Researcher: Which surface does the nanobody cover on this target, the DUF2007 domain-containing protein from Hyphomicrobiales? Here are the sequences.

Target: MPQPHRVAVAYFQSRAEADEAWILLVSQGVDVAAMRIEPASAYGASACQLTLMLPTESERRLLDILLTSPAIRLDIHDARDWLDGG

Starting nanobody: QVQLQESGGGLVQAGGSLRLSCAASGNTLDILRRGWYRQAPGKEREFVASINRVGYTRYADSVKGRFTISRDNAKNTVYLQMNSLKPEDTAVYYCAVPNVVYKGSGDPSDYWGQGTQVTVSS

Predicted complex (target, then binder):
């Protein structure tokens, strides 16, 4: 099933750090439509968040990629809760 | 579930060095960063240093240039090398790991070791 089970939100101190993670994820075959970068000013003036849809079949692999990134925090949400505004 | 075992504390003269170790066991797949904190008597716990799985490091200003955090992936262990120790470094040092936060799970976001005493005599 290609439907996402969860959503990862990784927080970075800068856009450059988030871009680094983005580039790595694209190189690993992640569709750009499954992820986005947005400001995360609650974590610092230059802070950014990267949101990534996690299909069940690739969830562990994608989490391991994010765990190698310069992220300062990594939150995992149930996809139902996230899409409903969570 | 993550268990943390700290070691390496002790008594040392000012100007001396100590190396702290923190071995992690259990489900370590979700560890984002590993860090050291310290608490002196009558003070709040303060951040000392942290490192992620590929070596990105952060340090408190009070320890920059004197302390070095490092990791040994084969042993699932992080180290804090403390050089040029001062009496004000006297504290209980705690290893801590902020983990991946699963929203709605109720699981803790941080795991802490038991602490190891470092005493620096003048």
């Amino acid at each position: 099933m290609p439907q996402p089970h969860r959503v990862a939100v990784a927080y970075f101190q800068s856009r450059a750090e988030a871009d680094e993670a983005w580039i790595l994820l694209v190189s690993q075959g992640v569709d750009v439509a499954a992820m986005r970068i947005e400001p995360a000013s609650a974590y610092g003036a230059s802070a950014c968040q990267l949101t990534l849809m996690l299909p069940t079949e690739s969830e562990r692999r994608l989490l391991d990629i994010l765990l190698t990134s310069p992220a300062i925090r990594l939150d995992i949400h149930d996809a139902r809760d996230w899409l409903d505004g969570g | 579930q993550v268990q943390l075992q700290e070691s390496g504390g002790g008594l040392v003269q000012a100007g001396g060095s100590l190396r702290l170790s923190c071995a992690a066991s259990g489900n370590t797949l979700d560890i984002l960063r590993r860090g050291w904190y310290r608490q002196a008597p009558g003070k709040e716990r303060e951040f000392v240093a942290s490192i992620n799985r590929v070596g990105y490091t952060r340090y408190a200003d009070s320890v920059k240039g004197r302390f070095t955090i490092s990791r040994d992936n084969a042993k699932n262990t992080v180290y804090l090398q403390m050089n040029s120790l001062k009496p004000e470094d006297t504290a209980v040092y705690y290893c801590a790991v902020p983990n991946v936060v699963y929203k709605g799970s109720g699981d803790p976001s941080d795991y802490w070791g038991q602490g190891t005493q470092v005493t620096v005599s003048s």

Modeller: It covers a helix near the target's C-terminus, the loop after it and the strand that follows. Numbering runs sequentially along each chain, without an antibody scheme. All structures and binding effects here are model predictions, and experiments might show otherwise.

Researcher: What does p.Asp30Trp do in the binder's CDR1?

Modeller: Asp30 forms a salt bridge with Arg60 on the target's helix. With tryptophan, predicted affinity falls, and the binder has no reliable placement. Losing the charge pair is a plausible cause, though the added bulk could also matter.

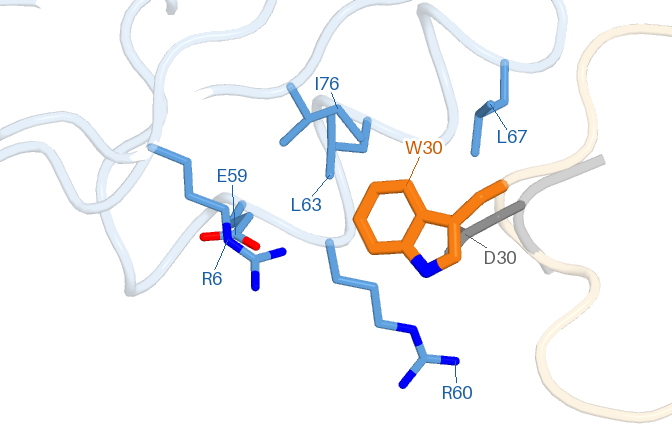
The p.Asp30Trp edit near target Arg60, Leu63 and Leu67, with the old side chain gray, the new one orange and target residues blue. The close-ups each come from a single predicted structure, whose polar contacts are dashed; a bond that most other predictions lack is treated as absent in the text.

Researcher: And p.Arg53Tyr, in CDR2?

Modeller: Arg53 lies against the target's Leu67 and Thr68. Predicted affinity falls for this variant, whose position on the target is uncertain. A rigid ring may follow the helix surface less well than arginine's flexible chain.

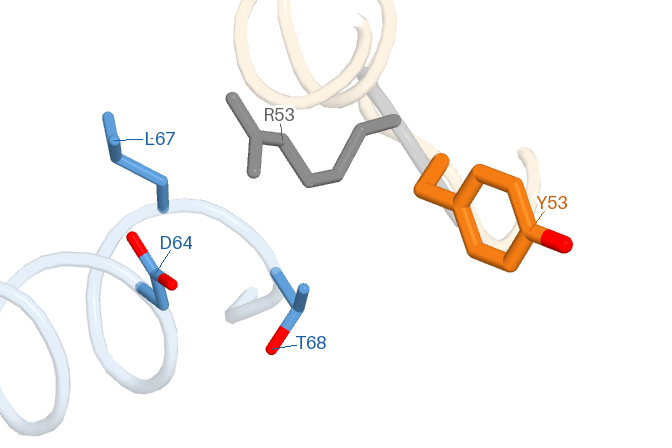
The p.Arg53Tyr edit with target Asp64, Leu67 and Thr68.

Researcher: What about p.Leu32Arg?

Modeller: Leu32, in CDR1, nestles among target Leu67, Ala71, Ile72 and Arg73. The edit makes predicted affinity fall and leaves no trustworthy binding arrangement. It probably forces a charge into a largely nonpolar spot, close to another arginine.

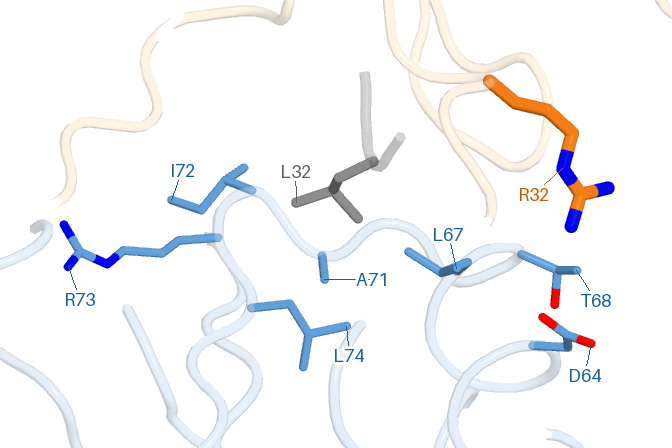
The p.Leu32Arg variant laid onto the earlier design's pose, with target Leu67, Ala71, Ile72 and Arg73.

Researcher: How does p.Tyr56Arg fare?

Modeller: This CDR2 tyrosine hydrogen-bonds to target Glu20 and rests on Pro70. Predicted affinity falls, and the complex is too uncertain to read. Arginine could in principle pair with a glutamate, but the ring's fit against proline may matter more.

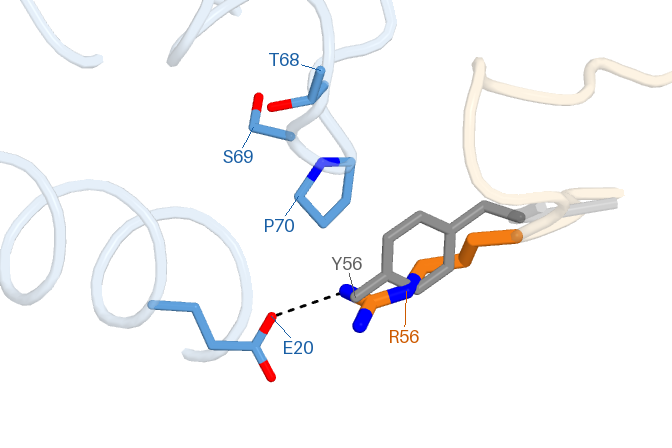
The p.Tyr56Arg edit with target Glu20, Ser69 and Pro70.

Researcher: What happens with p.Leu32Trp?

Modeller: It replaces the leucine between the target's Leu67 and the stretch from Ala71 to Arg73. Predicted affinity falls here too, without a dependable pose. Tryptophan is hydrophobic but probably too large for the space. The starting sequence remains the working design.

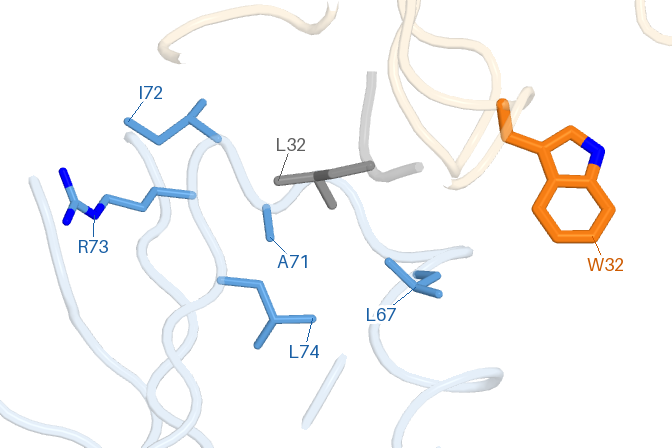
The p.Leu32Trp variant laid onto the earlier design's pose, with target Leu67, Ile72, Arg73 and Leu74.

Researcher: What does p.Lys103Val do in CDR3?

Modeller: Lys103 touches target Asp75 and His77, forms a salt bridge with Asp75, and shares a backbone hydrogen bond with Ile76. It also sits near the target's positively charged Arg73. With valine, predicted affinity rises sharply, and this becomes the working design.

Val103 keeps the backbone bond and the packing, while the salt bridge and the like-charge pairing both disappear. Elsewhere, binder Arg33 now meets target Ile72 and binder Val100 meets Leu67, while binder Tyr56 loses its bond to Glu20. Relief of repulsion may contribute, and valine's branched side chain favors the extended backbone needed to pair with a strand.

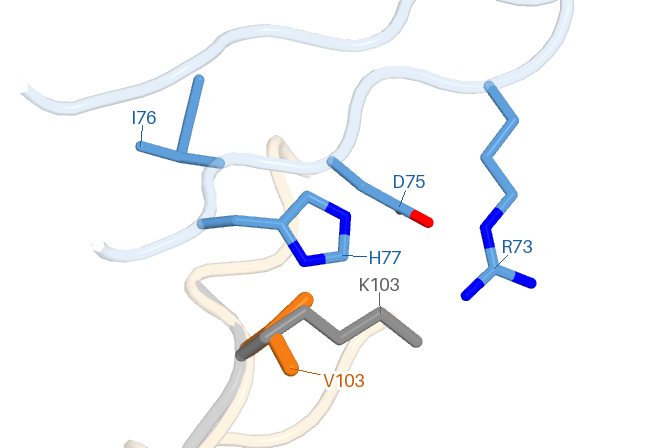
The p.Lys103Val edit with target Arg73, Asp75, Ile76 and His77.

Researcher: On that background, what about p.Val101Pro?

Modeller: Val101, also in CDR3, hydrogen-bonds backbone to backbone with target Leu74 and Ile76 and touches Asp75. Predicted affinity falls steeply, and no convincing complex emerges. Proline lacks an amide hydrogen and constrains the backbone, so it likely breaks the strand pairing.

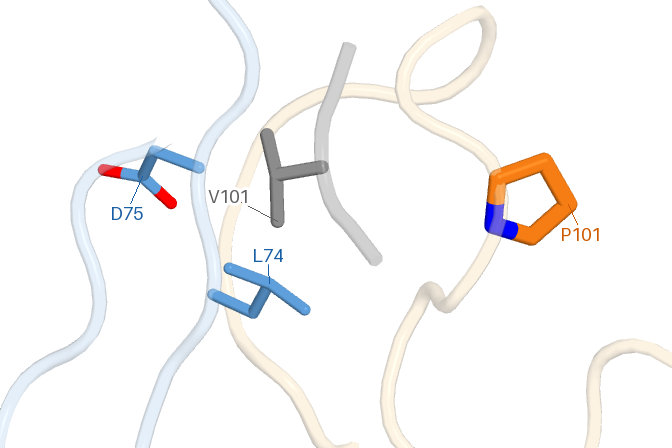
The p.Val101Pro variant laid onto the earlier design's pose, with target Leu74 and Asp75.

Researcher: And p.Arg33Phe, in CDR1?

Modeller: Arg33 leans on target Ile72. The fall in predicted affinity is large, with the binder's placement unresolved. Phenylalanine might seem a natural partner for isoleucine, so the result suggests that arginine supplies more than a nonpolar surface.

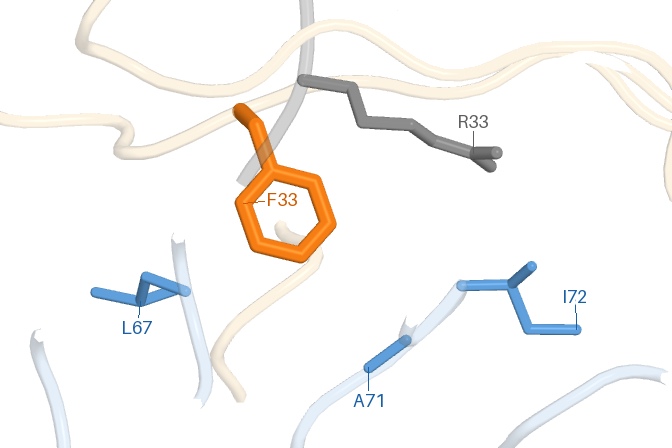
The p.Arg33Phe edit with target Leu67, Ala71 and Ile72.

Researcher: How about p.Val101Thr?

Modeller: This is the valine that pairs with target Leu74 and Ile76 and touches Asp75. Predicted affinity falls. Threonine keeps all those contacts, but binder Arg33 loses Ile72 and binder Val100 loses Leu67. Exchanging a methyl for a hydroxyl may subtly alter how the loop sits.

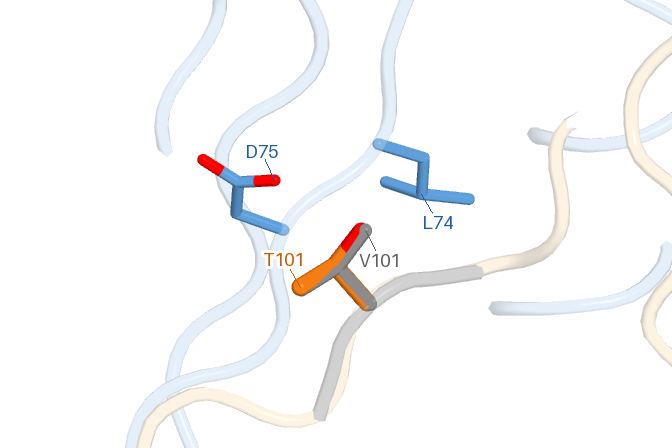
The p.Val101Thr edit with target Leu74 and Asp75.

Researcher: What comes of p.Arg33Glu?

Modeller: It reverses the charge of the residue resting on target Ile72. Predicted affinity falls a long way, and the docking is unreliable. Glutamate is shorter and cannot donate hydrogen bonds as arginine does, and either difference could count.

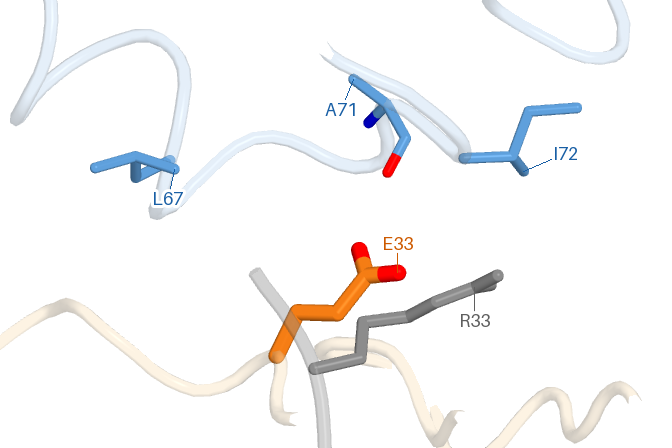
The p.Arg33Glu edit with target Leu67, Ala71 and Ile72.

Researcher: And p.Leu32Met?

Modeller: Leu32 fills the spot beside target Leu67 and Ile72. With methionine, predicted affinity falls sharply and no pose can be trusted. Since a similarly sized nonpolar residue loses ground, as arginine and tryptophan did, the site seems to favor leucine's particular branched shape.

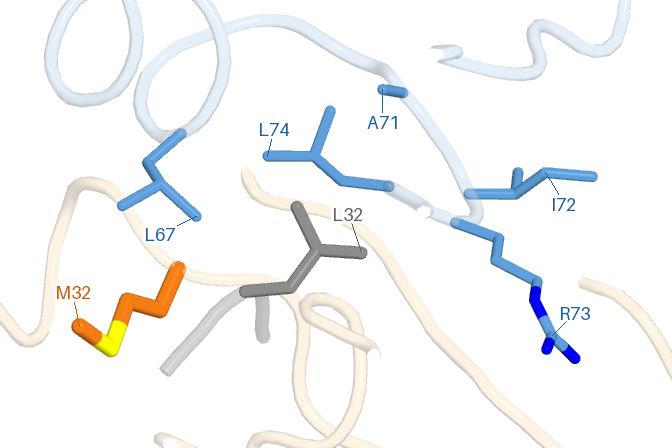
The p.Leu32Met edit with target Leu67, Ala71, Ile72, Arg73 and Leu74.

Researcher: What is the effect of p.Arg53Leu?

Modeller: Arg53 covers Leu67 and Thr68 on the target's helix. A large fall in predicted affinity follows, with no settled binding geometry. Both leucine and tyrosine give up arginine's flexible reach and its charge, which may matter with the target's Asp64 nearby.

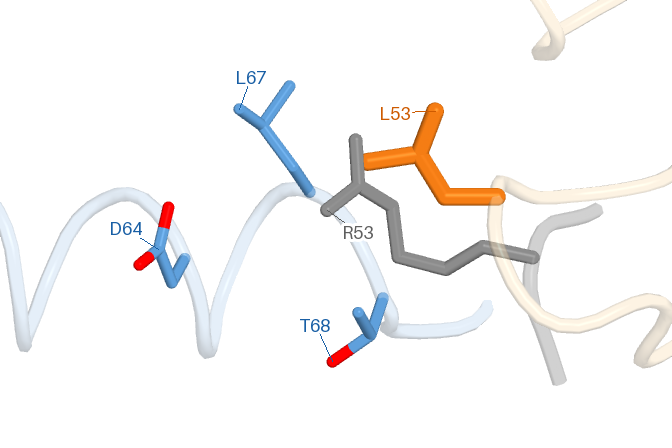
The p.Arg53Leu edit with target Asp64, Leu67 and Thr68.

Researcher: What about p.Arg33Gln?

Modeller: Again the edit replaces the arginine against target Ile72. Predicted affinity falls heavily, and the model cannot place the binder with confidence. Glutamine is polar and can donate hydrogen bonds, so arginine's length or positive charge is probably what is missed.

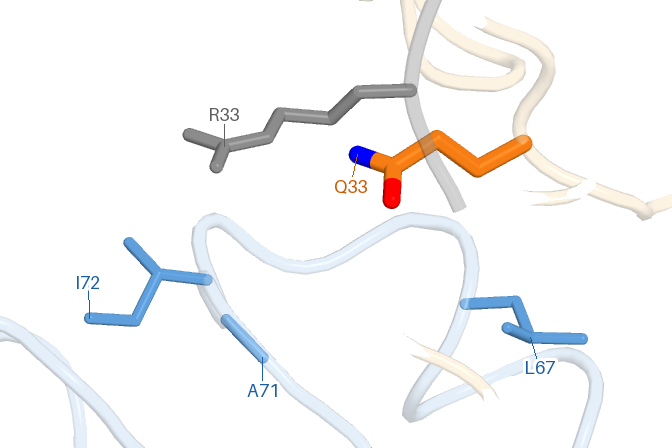
The p.Arg33Gln edit with target Leu67, Ala71 and Ile72.

Researcher: How does p.Tyr102Ile turn out?

Modeller: Tyr102, in CDR3, lies against the target's strand residues Arg6 and Ile76. For isoleucine, predicted affinity falls steeply and the complex is ill defined. A broad aromatic ring can probably span both residues in a way that the shorter side chain cannot.

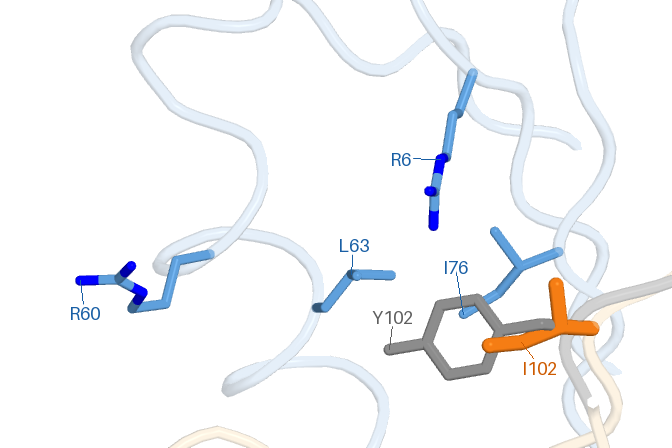
The p.Tyr102Ile edit with target Arg6, Arg60, Leu63 and Ile76.

Researcher: And p.Asn99Tyr?

Modeller: Asn99, in CDR3, only grazes target Leu74. Predicted affinity rises greatly, and the variant becomes the working design, carrying both Tyr99 and Val103.

Tyr99 itself makes no consistent contact with the target. The changes appear in CDR1, where Arg33 gains hydrogen bonds to the backbone of target Ala71 and Ile72, and Leu32 trades those residues for Leu74. The effect therefore looks indirect, perhaps because the ring supports the binder's loops in a better arrangement.

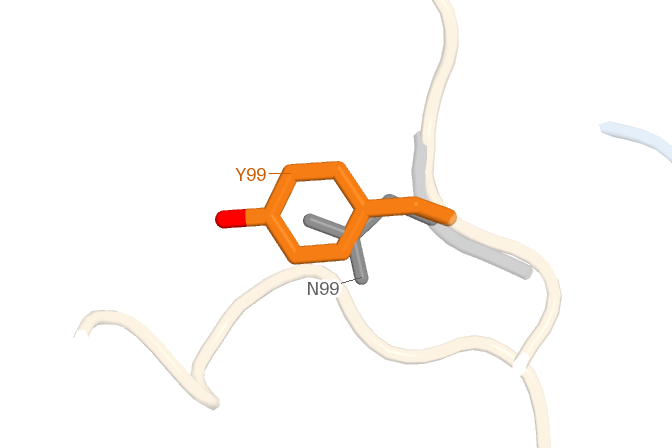
The p.Asn99Tyr edit, with no target residue close enough to be drawn.

Researcher: What does p.Arg33Phe do in this working design?

Modeller: Arg33 now bonds to the backbone of target Ala71 and Ile72, besides resting on Ile72. Predicted affinity falls sharply. Phe33 touches Leu67, Ile72 and Arg73, but its ring cannot make those bonds, and the binder shifts.

Binder Phe47, Asn52 and Arg58 pick up packing on target Ile72, Thr68 and Pro70, respectively. Meanwhile, binder Asp30 loses its salt bridge to Arg60, and Leu32 leaves Leu67 and Arg73. Arginine's long, charged side chain seems to hold CDR1 in position, and the new packing apparently does not compensate.

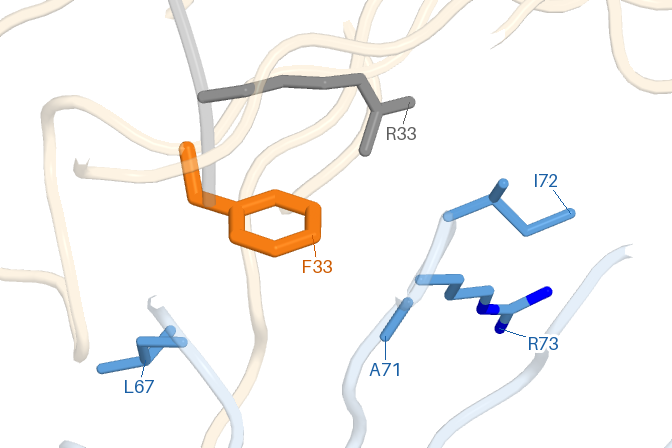
The p.Arg33Phe edit with target Leu67, Ala71, Ile72 and Arg73.

Researcher: And p.Val101Thr, with Tyr99 present?

Modeller: Val101 still pairs with the backbone of target Leu74 and Ile76 and touches Asp75. Predicted affinity falls. Threonine preserves these contacts, and binder Arg58 even gains a hydrogen bond to the backbone of target Pro70, so the contacts do not explain the loss. Valine is nevertheless preferred on both backgrounds.

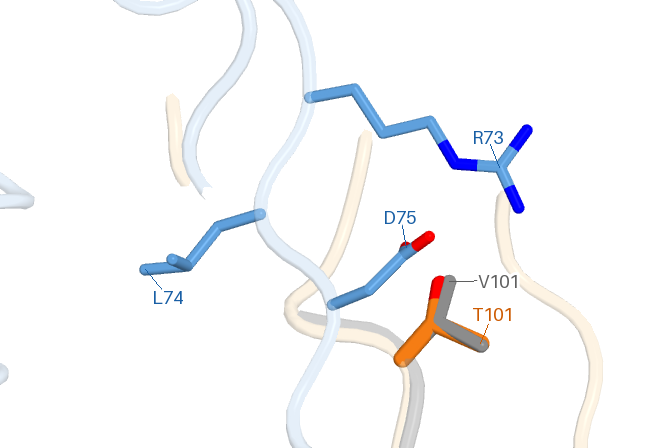
The p.Val101Thr edit with target Arg73, Leu74 and Asp75.

Researcher: What about p.Tyr99Gly?

Modeller: Tyr99 has no lasting hold on the target. With glycine, predicted affinity falls by a wide margin. Gly99 just brushes target Leu74, and binder Leu32 moves from Leu74 back to Ala71 and Ile72. Binder Arg33 loses its bond to Ala71, while binder Arg58 gains a contact with Gln13. This partly undoes the rearrangement seen with tyrosine, supporting the idea that a bulky ring here organizes the loops better than asparagine or glycine.

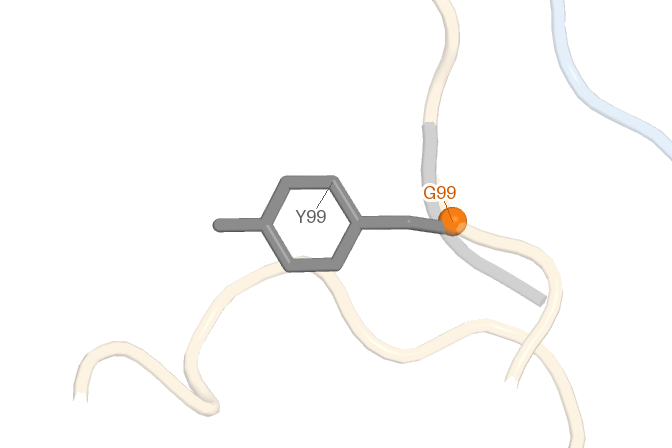
The p.Tyr99Gly edit, with no target residue close enough to be drawn.

Researcher: Which design is best overall?

Modeller: The one carrying p.Asn99Tyr+p.Lys103Val. Its predicted affinity is far above that of the start, and its interface is modelled with confidence.

Final nanobody: QVQLQESGGGLVQAGGSLRLSCAASGNTLDILRRGWYRQAPGKEREFVASINRVGYTRYADSVKGRFTISRDNAKNTVYLQMNSLKPEDTAVYYCAVPYVVYVGSGDPSDYWGQGTQVTVSS

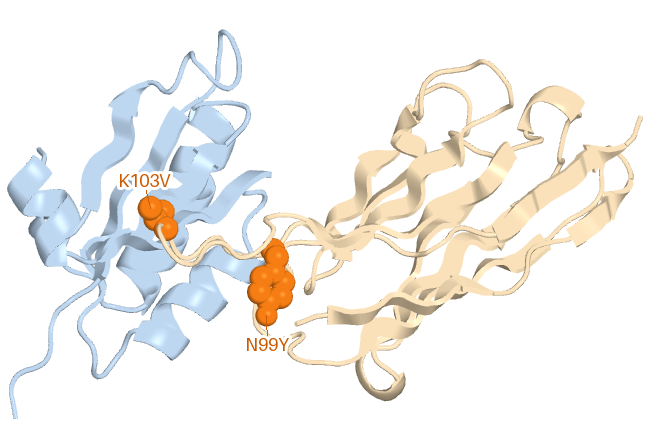
The whole final complex, with the target pale blue, the binder pale orange and the side chains that differ from the start as orange spheres.

Researcher: So what does this target want from a binder?

Modeller: Along the target's strand from Leu74 to His77, the predictions favor a CDR3 that pairs backbone to backbone through Val101 and Val103. Binder Val100 adds nonpolar packing on Leu67, Leu74 and Ile76, and aromatic Tyr102 covers Arg6 and Ile76. Behind these, they favor tyrosine at binder position 99, apparently for support.

On the helix, they favor complementary charges, with binder Asp30 opposite Arg60 and binder Arg53 opposite Asp64, where it forms a salt bridge in the final model while covering Leu67 and Thr68. Between helix and strand, binder Leu32 fits against Leu67, Arg73 and Leu74, and binder Arg33 reaches the backbone of Ala71 and Ile72. Tyrosine is also preferred to arginine at binder position 56, though that comparison comes only from the starting design.

In the binder, the predictions argue against proline or threonine at 101, lysine at 103 near the target's Arg73, and isoleucine or glycine in place of the rings at 102 and 99, respectively. They also disfavor every replacement tried for Asp30, Leu32, Arg33 and Arg53, even the mild swap of leucine for methionine.